# Designing a minibinder against an AMP-binding enzyme C-terminal domain

The surface our binder covers is an exposed strand near the target's N-terminus, together with neighbouring loops and the start of a helix. It mixes hydrophobic side chains, charges and accessible backbone. The target is an AMP-binding enzyme C-terminal domain-containing protein from Strongyloidea, and our sequence may be just one domain of it.

Here is the target: MDEEGSIEIVANKEDLIYDNNNGLVEHWNIERLLNQNDLIKGVQVVSIGRGQPVTAVCVLRNSQTNISHVRSELVAMCKKHMFPIPDRFAFVHDFPRIHTKIQKYRIREMLREGRISVY

And here is the 82-residue starting binder: ELTLKKLARLVRKAVKKNKDPDDIKKFLPKLFKEEVDIELPEVKLYPLPLSGGYAIEFPDLKVIDDDGEELDGVVVPFRLKR

In silico complex, binder last:
């Protein structure tokens, strides 16, 4: 009857992340989980290529919050819900956007170029 | 022209008519040819352990998103009826 809503999640192939067994990482569900945390305004889960680390790129709600504490809380959320833990975390001031649409490809470029510190 | 909404509708139709993810994968080429006159390239099927469903990757399919931008390759998650 009403299963229609569960089909509407669609990802661009450049945003896809594959695990070590050629399975698909459900990056959208990891993002949805982590976005529930009150310490962050948003998260984008990305990888710069096949076999590369999965990075959760976060925007802090309060820029003065201790990054180590935020990372620990996000890891604990993944463990509590039995979700995969991202390999690394990064913290940025804001996401690159065109209008309101977050530009994941630019986030990947910044990671590739070493312009974002990872933890 | 194939939009994300039409793609999702075609996948939903295939899910309604089939009980097995492999049958859905086999059904899609016929459905695409019949409904939108597209020769569907090979697709890939993935289980989704977190959501408890599956995803179909259309790696060579061009689709127009809701903003009018062309995507080259998309993934559509779905669930089977219990």
């Amino acid at each position: 009857m009403d299963e229609e809503g569960s089909i509407e999640i669609v990802a661009n192939k450049e945003d896809l992340i594959y695990d070590n067994n050629n399975g698909l990482v459900e990056h959208w569900n990891i993002e949805r989980l982590l976005n529930q945390n009150d310490l962050i305004k948003g998260v984008q889960v990305v990888s710069i290529g096949r076999g590369q680390p999965v990075t959760a790129v976060c925007v802090l709600r309060n820029s003065q919050t201790n990054i180590s504490h935020v990372r620990s809380e996000l890891v604990a959320m993944c463990k509590k819900h039995m979700f995969p833990i991202p390999d690394r975390f990064a913290f940025v001031h804001d996401f690159p956007r065109i209008h309101t649409k977050i530009q994941k490809y630019r986030i990947r470029e910044m990671l590739r170029e070493g312009r974002i510190s990872v933890y | 022209e194939l939009t994300l909404k039409k793609l999702a509708r075609l996948v939903r139709k295939a899910v309604k008519k089939n009980k097995d993810p492999d049958d859905i994968k086999k059904f899609l080429p016929k459905l695409f040819k019949e409904e939108v006159d597209i020769e569907l390239p090979e697709v890939k099927l993935y289980p989704l352990p977190l959501s408890g469903g599956y995803a179909i990757e259309f790696p060579d399919l061009k689709v127009i998103d809701d903003d009018g931008e062309e995507l080259d390759g998309v993934v559509v998650p779905f669930r089977l009826k219990r």

Every structure and outcome comes from comparing computer predictions of the interface, and none is measured. Mutations are always in the binder, and each variant is judged against the baseline, the best design so far.

1. We begin with P59D, which scores level with the starting design. The loop proline's backbone hydrogen bond to target K13 gives way to a salt bridge with the same lysine. One interaction may simply offset the other, and we keep proline.

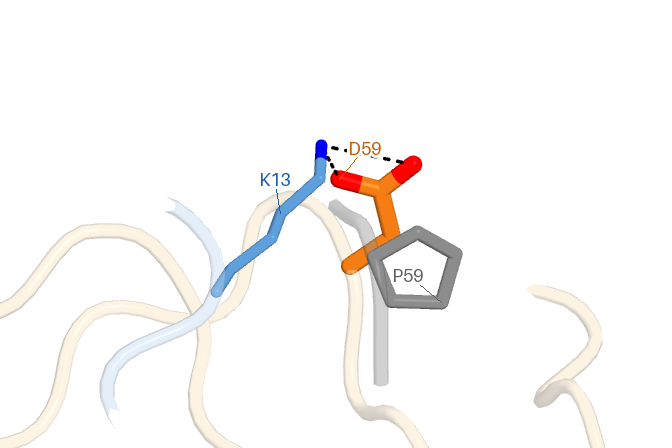
P59D is shown beside target K13, with the old side chain gray, the new one orange and the target blue. These views use one predicted model apiece and draw its polar contacts as dashes; a bond that most other predictions lack is treated as absent in the text.

2. L50A scores above the baseline and is carried forward. Leucine in this loop lies against target E26, F83 and P84. Alanine retains only the F83 contact and the backbone hydrogen bond to E26, while binder P77 now meets target W28. A smaller side chain may let the binder settle more comfortably.

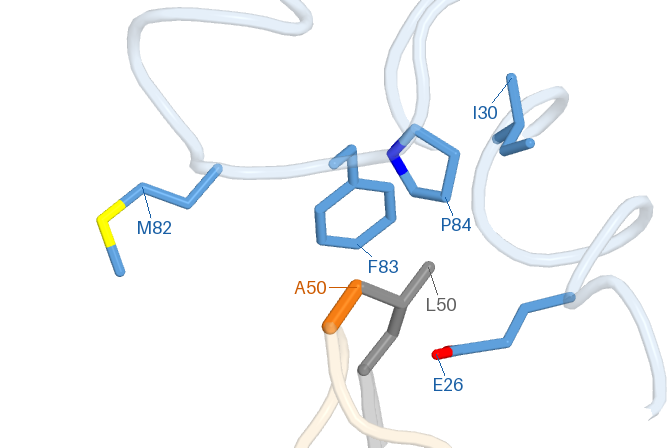
L50A is shown with target E26, I30, M82, F83 and P84.

3. With D72E, the design scores about the same, so aspartate stays. This strand position trades its salt bridge to target K13 for a hydrogen bond between their backbones. The longer acid brings no apparent advantage.

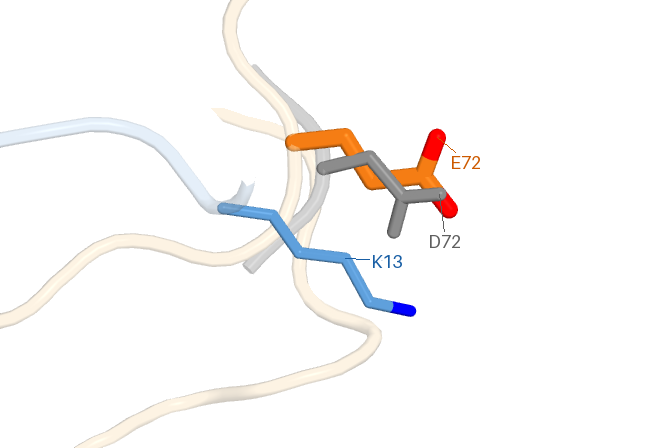
D72E appears next to target K13.

4. V75I scores below the baseline and is dropped. Valine, on the binder strand that pairs with the target, bonds to the backbone of target V10 and touches L16. Isoleucine bonds to target A11 instead and also reaches L24, while binder Y46 and V74 lose target G23 and I9, respectively. The extra bulk may push its neighbours away.

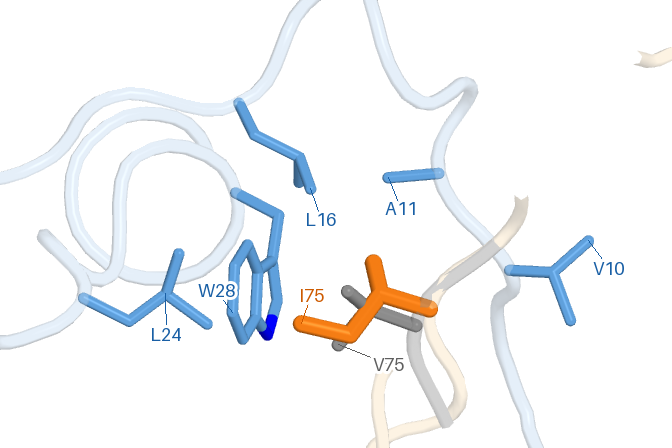
V75I is shown among target V10, A11, L16, L24 and W28.

5. Next is F78M, which also scores below the baseline. Neither side chain at this strand position holds a consistent target contact, although binder V76 gains target I7 and binder P77 gains target E8. The contacts do not explain the decline. Phenylalanine stays.

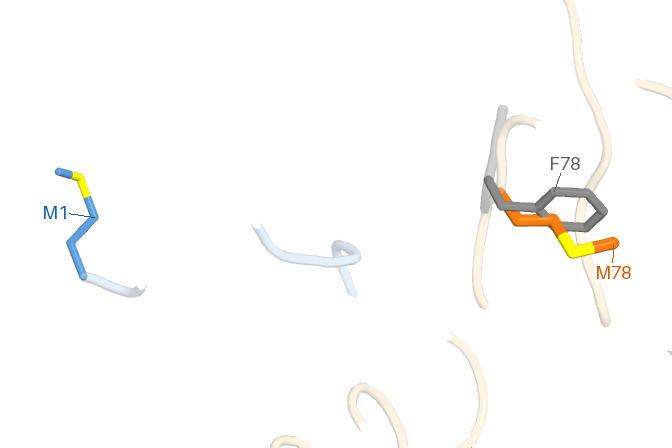
F78M is drawn with target M1.

6. V75A scores above the baseline and replaces it. Alanine still touches target L16, and its backbone bond moves from target V10 to A11. Binder L4, V74 and V76 all shift from target I9 to V10. Isoleucine makes the same backbone switch, so small size seems the likelier explanation, perhaps allowing the strands to fit more closely.

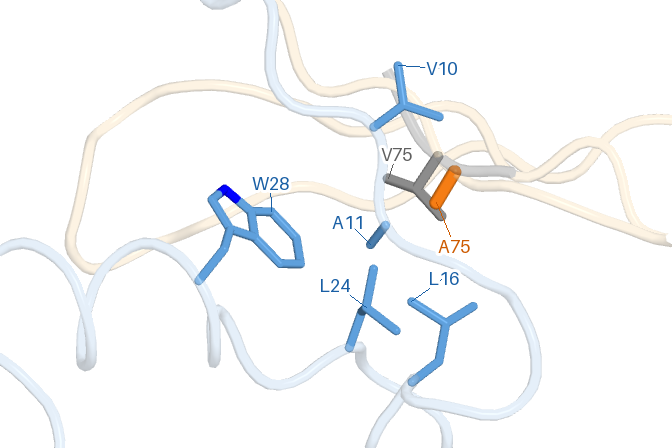
V75A appears with target V10, A11, L16, L24 and W28.

7. Together, L4I, R12M and A75S score far below the baseline and are discarded. Beforehand, binder L4 and R12 in the first helix touch target V10 and S6, respectively, and binder A75 lies against target L16. Afterwards, the binder cannot be placed reliably. A serine hydroxyl may suit that nonpolar spot poorly, but we cannot blame any single mutation.

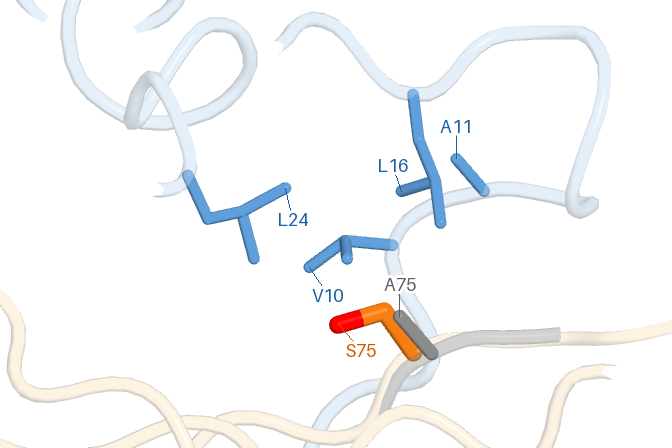
A75S is shown with target V10, A11, L16 and L24.

8. L48H, on its own, scores far below the baseline. Leucine on the first strand rests against target E26 and W28, whereas histidine leaves the predicted arrangement too uncertain to read contacts from. A polar ring is probably a poor substitute for an aliphatic chain beside tryptophan. We keep leucine.

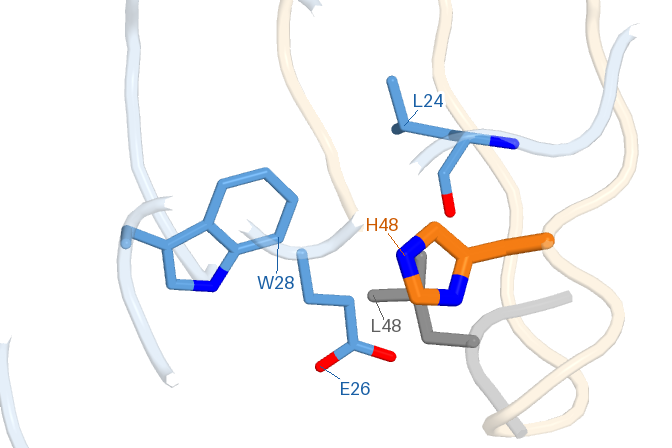
L48H is drawn beside target L24, E26 and W28.

9. The pair E69D and P77Q scores above the baseline, and both strand mutations are kept. Binder E69 has no regular partner, but D69 forms a salt bridge with target K101. Binder P77 touches target I9 and W28, whereas Q77 pairs with the backbone of target E8, hydrogen-bonds to E8, W28 and N29, and lies against V10 and W28. Glutamine supplies both a side-chain amide and the backbone NH that proline lacks, plausibly extending the strand pairing. Either mutation could account for the gain.

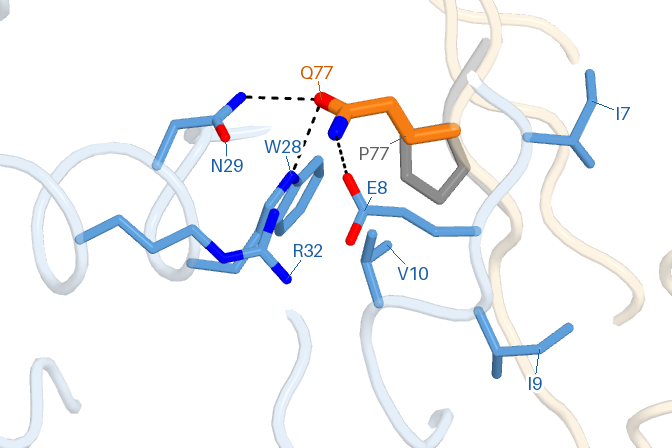
P77Q is shown with target I7, E8, I9, V10, W28, N29 and R32.

10. D72N scores on a par with the baseline, which stands. Both residues only graze target K13, so the charge here seems dispensable. Binder D60 gains a salt bridge to that lysine and binder R79 a backbone bond to target S6, without evident benefit.

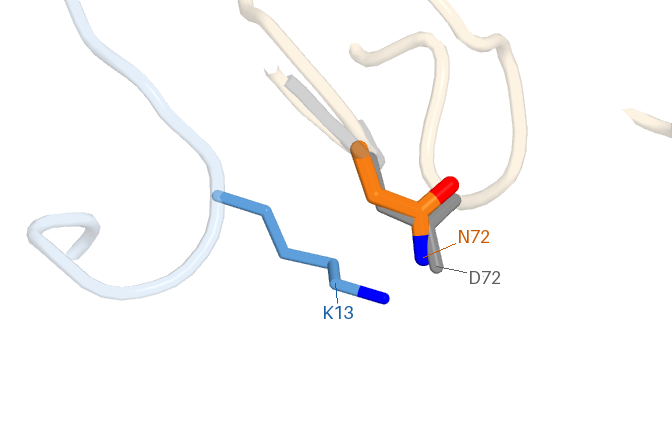
D72N appears beside target K13.

11. For P59W, the score is essentially unchanged, and proline remains. Tryptophan leans against target K13 but gives up the backbone hydrogen bond to it. This loop position appears to tolerate an acid or a large ring without profiting from either.

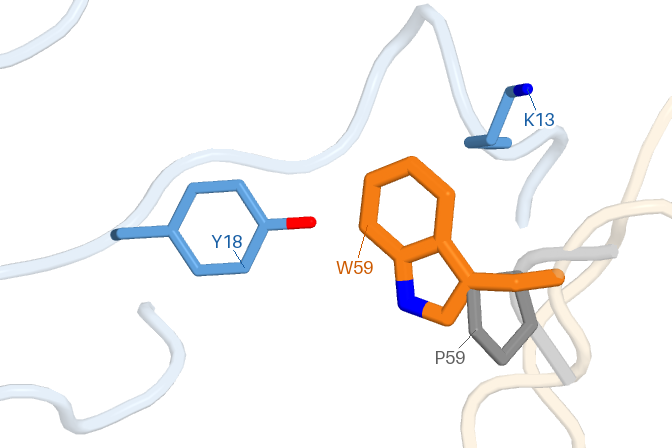
P59W is drawn with target K13 and Y18.

12. L71M scores level with the baseline and is not adopted. Both side chains on this strand touch target N12, and exchanging one nonpolar group for another presumably offers its amide nothing new.

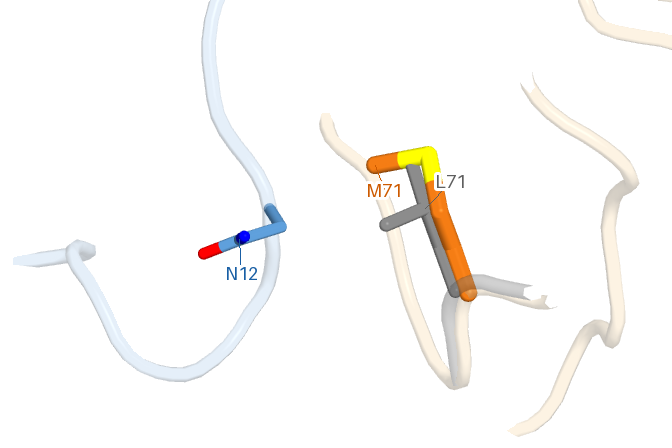
L71M is shown next to target N12.

13. L4Y scores above the baseline, so we take it forward. Tyrosine contacts target I9 from the first helix, just as leucine does, and binder Q77 loses a hydrogen bond to target E8. The broad ring may cover the isoleucine better, but the contacts offer no clear explanation.

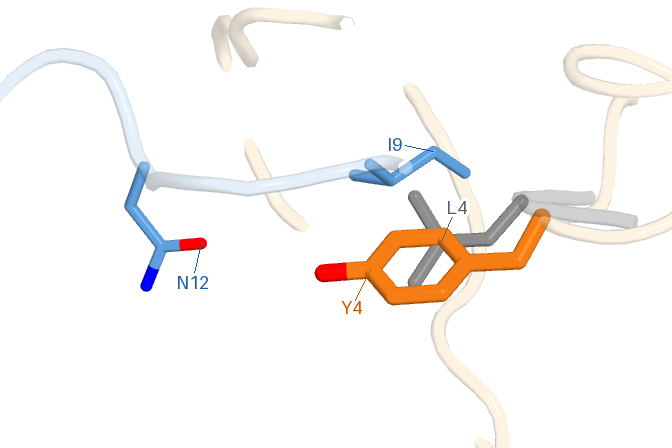
L4Y appears with target I9 and N12.

14. Combining A8L, E57K and L71H gives a variant that scores above the baseline and takes its place. In the first helix, A8 only brushes target I7, while L8 spans target I7, E8 and I9. On the second strand, K57 preserves glutamate's contact with target L16 and hydrogen bond to Y18, though it no longer lies against that tyrosine. Binder H71 keeps leucine's contact with target N12 and adds a hydrogen bond. Elsewhere, binder V74 meets target I9, binder K81 meets target E4, and binder Q77 regains its bond to target E8. Fuller hydrophobic cover and a polar partner for asparagine may both help, but their shares are unknown.

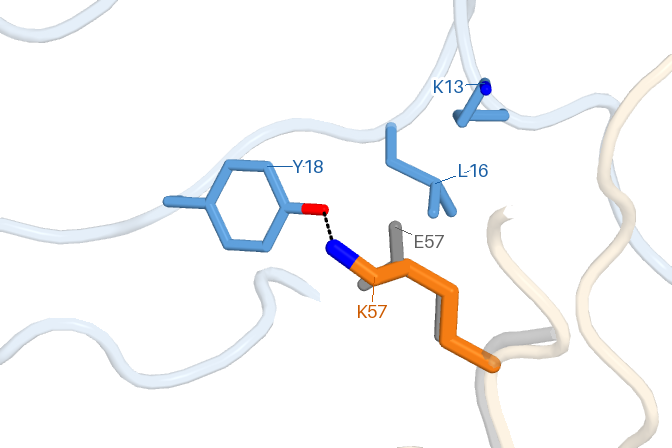
E57K is shown with target K13, L16 and Y18.

15. V36K scores much like the baseline and is left behind. This position in the second helix has no lasting target contact with either residue, which probably explains the indifference. Binder K81 loses target E4 at no apparent cost.

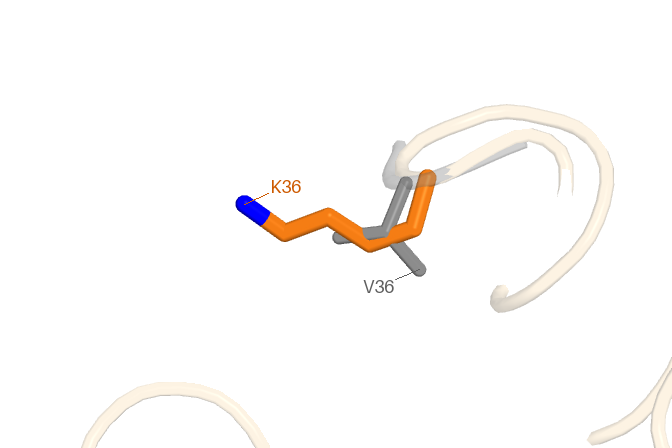
V36K is shown with no target residue near enough to draw.

16. With K16P and V76K, the design scores far below the baseline, and neither is kept. Binder position 16 loses its faint contact with target M1. Binder V76 rests against target I9, and lysine reaches I7 as well, putting a charge among hydrophobic groups. Binder L7 and V74 lose target I9, and binder P59 loses its bond to target K13. New polar links from binder Y4 and D72 to target N12 and K13 do not compensate. Proline may distort the first helix, burying lysine may be costly, or both.

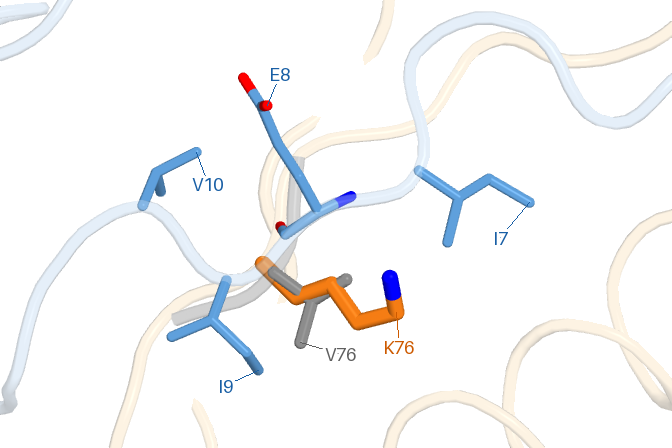
V76K is drawn with target I7, E8, I9 and V10.

17. L48Y scores below the baseline, so leucine stays. Tyrosine retains the contacts with target E26 and W28, and also touches L24 and bonds to its backbone. Binder S51 gains target N29 and F83, and binder Y4 bonds to target N12. However, binder A50 and S51 lose their backbone bonds to target E26, and binder Y46 loses target Y18. The larger ring seems to displace the adjacent loop.

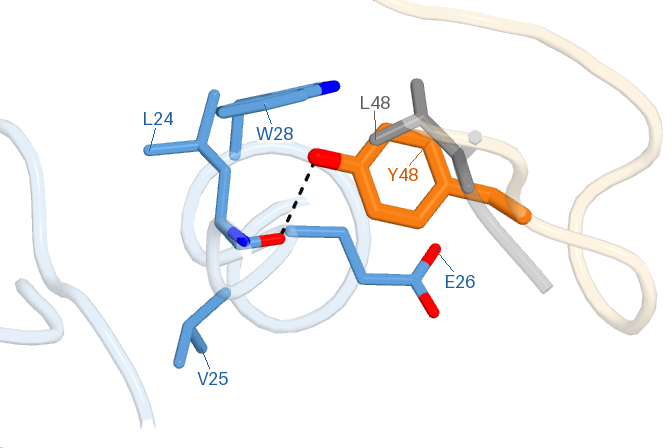
L48Y appears among target L24, V25, E26 and W28.

The best design overall is variant 14, which carries L4Y, A8L, L50A, E57K, E69D, L71H, V75A and P77Q. It scores far above the start, and its interface is predicted with confidence.

Its sequence is: ELTYKKLLRLVRKAVKKNKDPDDIKKFLPKLFKEEVDIELPEVKLYPLPASGGYAIKFPDLKVIDDDGDEHDGVAVQFRLKR

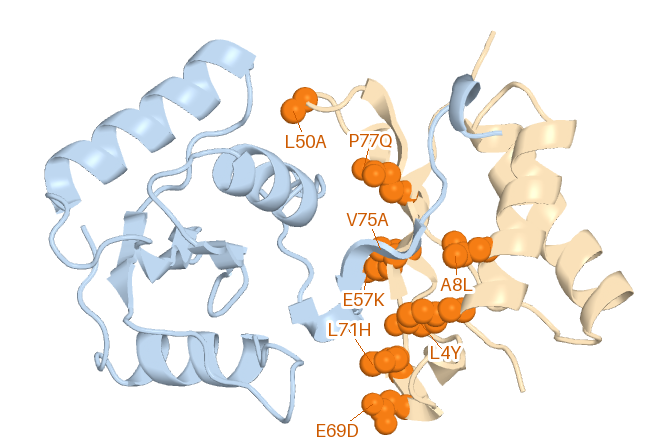
The final complex has the target in pale blue and the binder in pale orange, with side chains that differ from the start as orange spheres.

So what does this target want? The predictions favor a binder strand that pairs with the backbone of target E8, V10 and A11, with a small alanine at binder position 75. They favor hydrophobic cover for target I7 and I9, supplied by binder Y4, L8, V76 and their neighbours. Near target E26, W28 and F83, they prefer leucine at binder position 48 and alanine at 50. The favored design also has polar partners, though each arrives alongside other mutations: binder Q77 for target E8, W28 and N29, binder H71 for target N12, and binder D69, joining D65 and D67, for target K101.

The predictions argue against histidine or tyrosine at binder position 48, extra bulk at 75 and methionine at 78. More tentatively, they disfavor a charge at 76 or proline in the first helix. The changes tried at 36, 59 and 72 make little difference. Throughout, a snug fit that preserves neighbouring interactions seems to matter more than added contacts.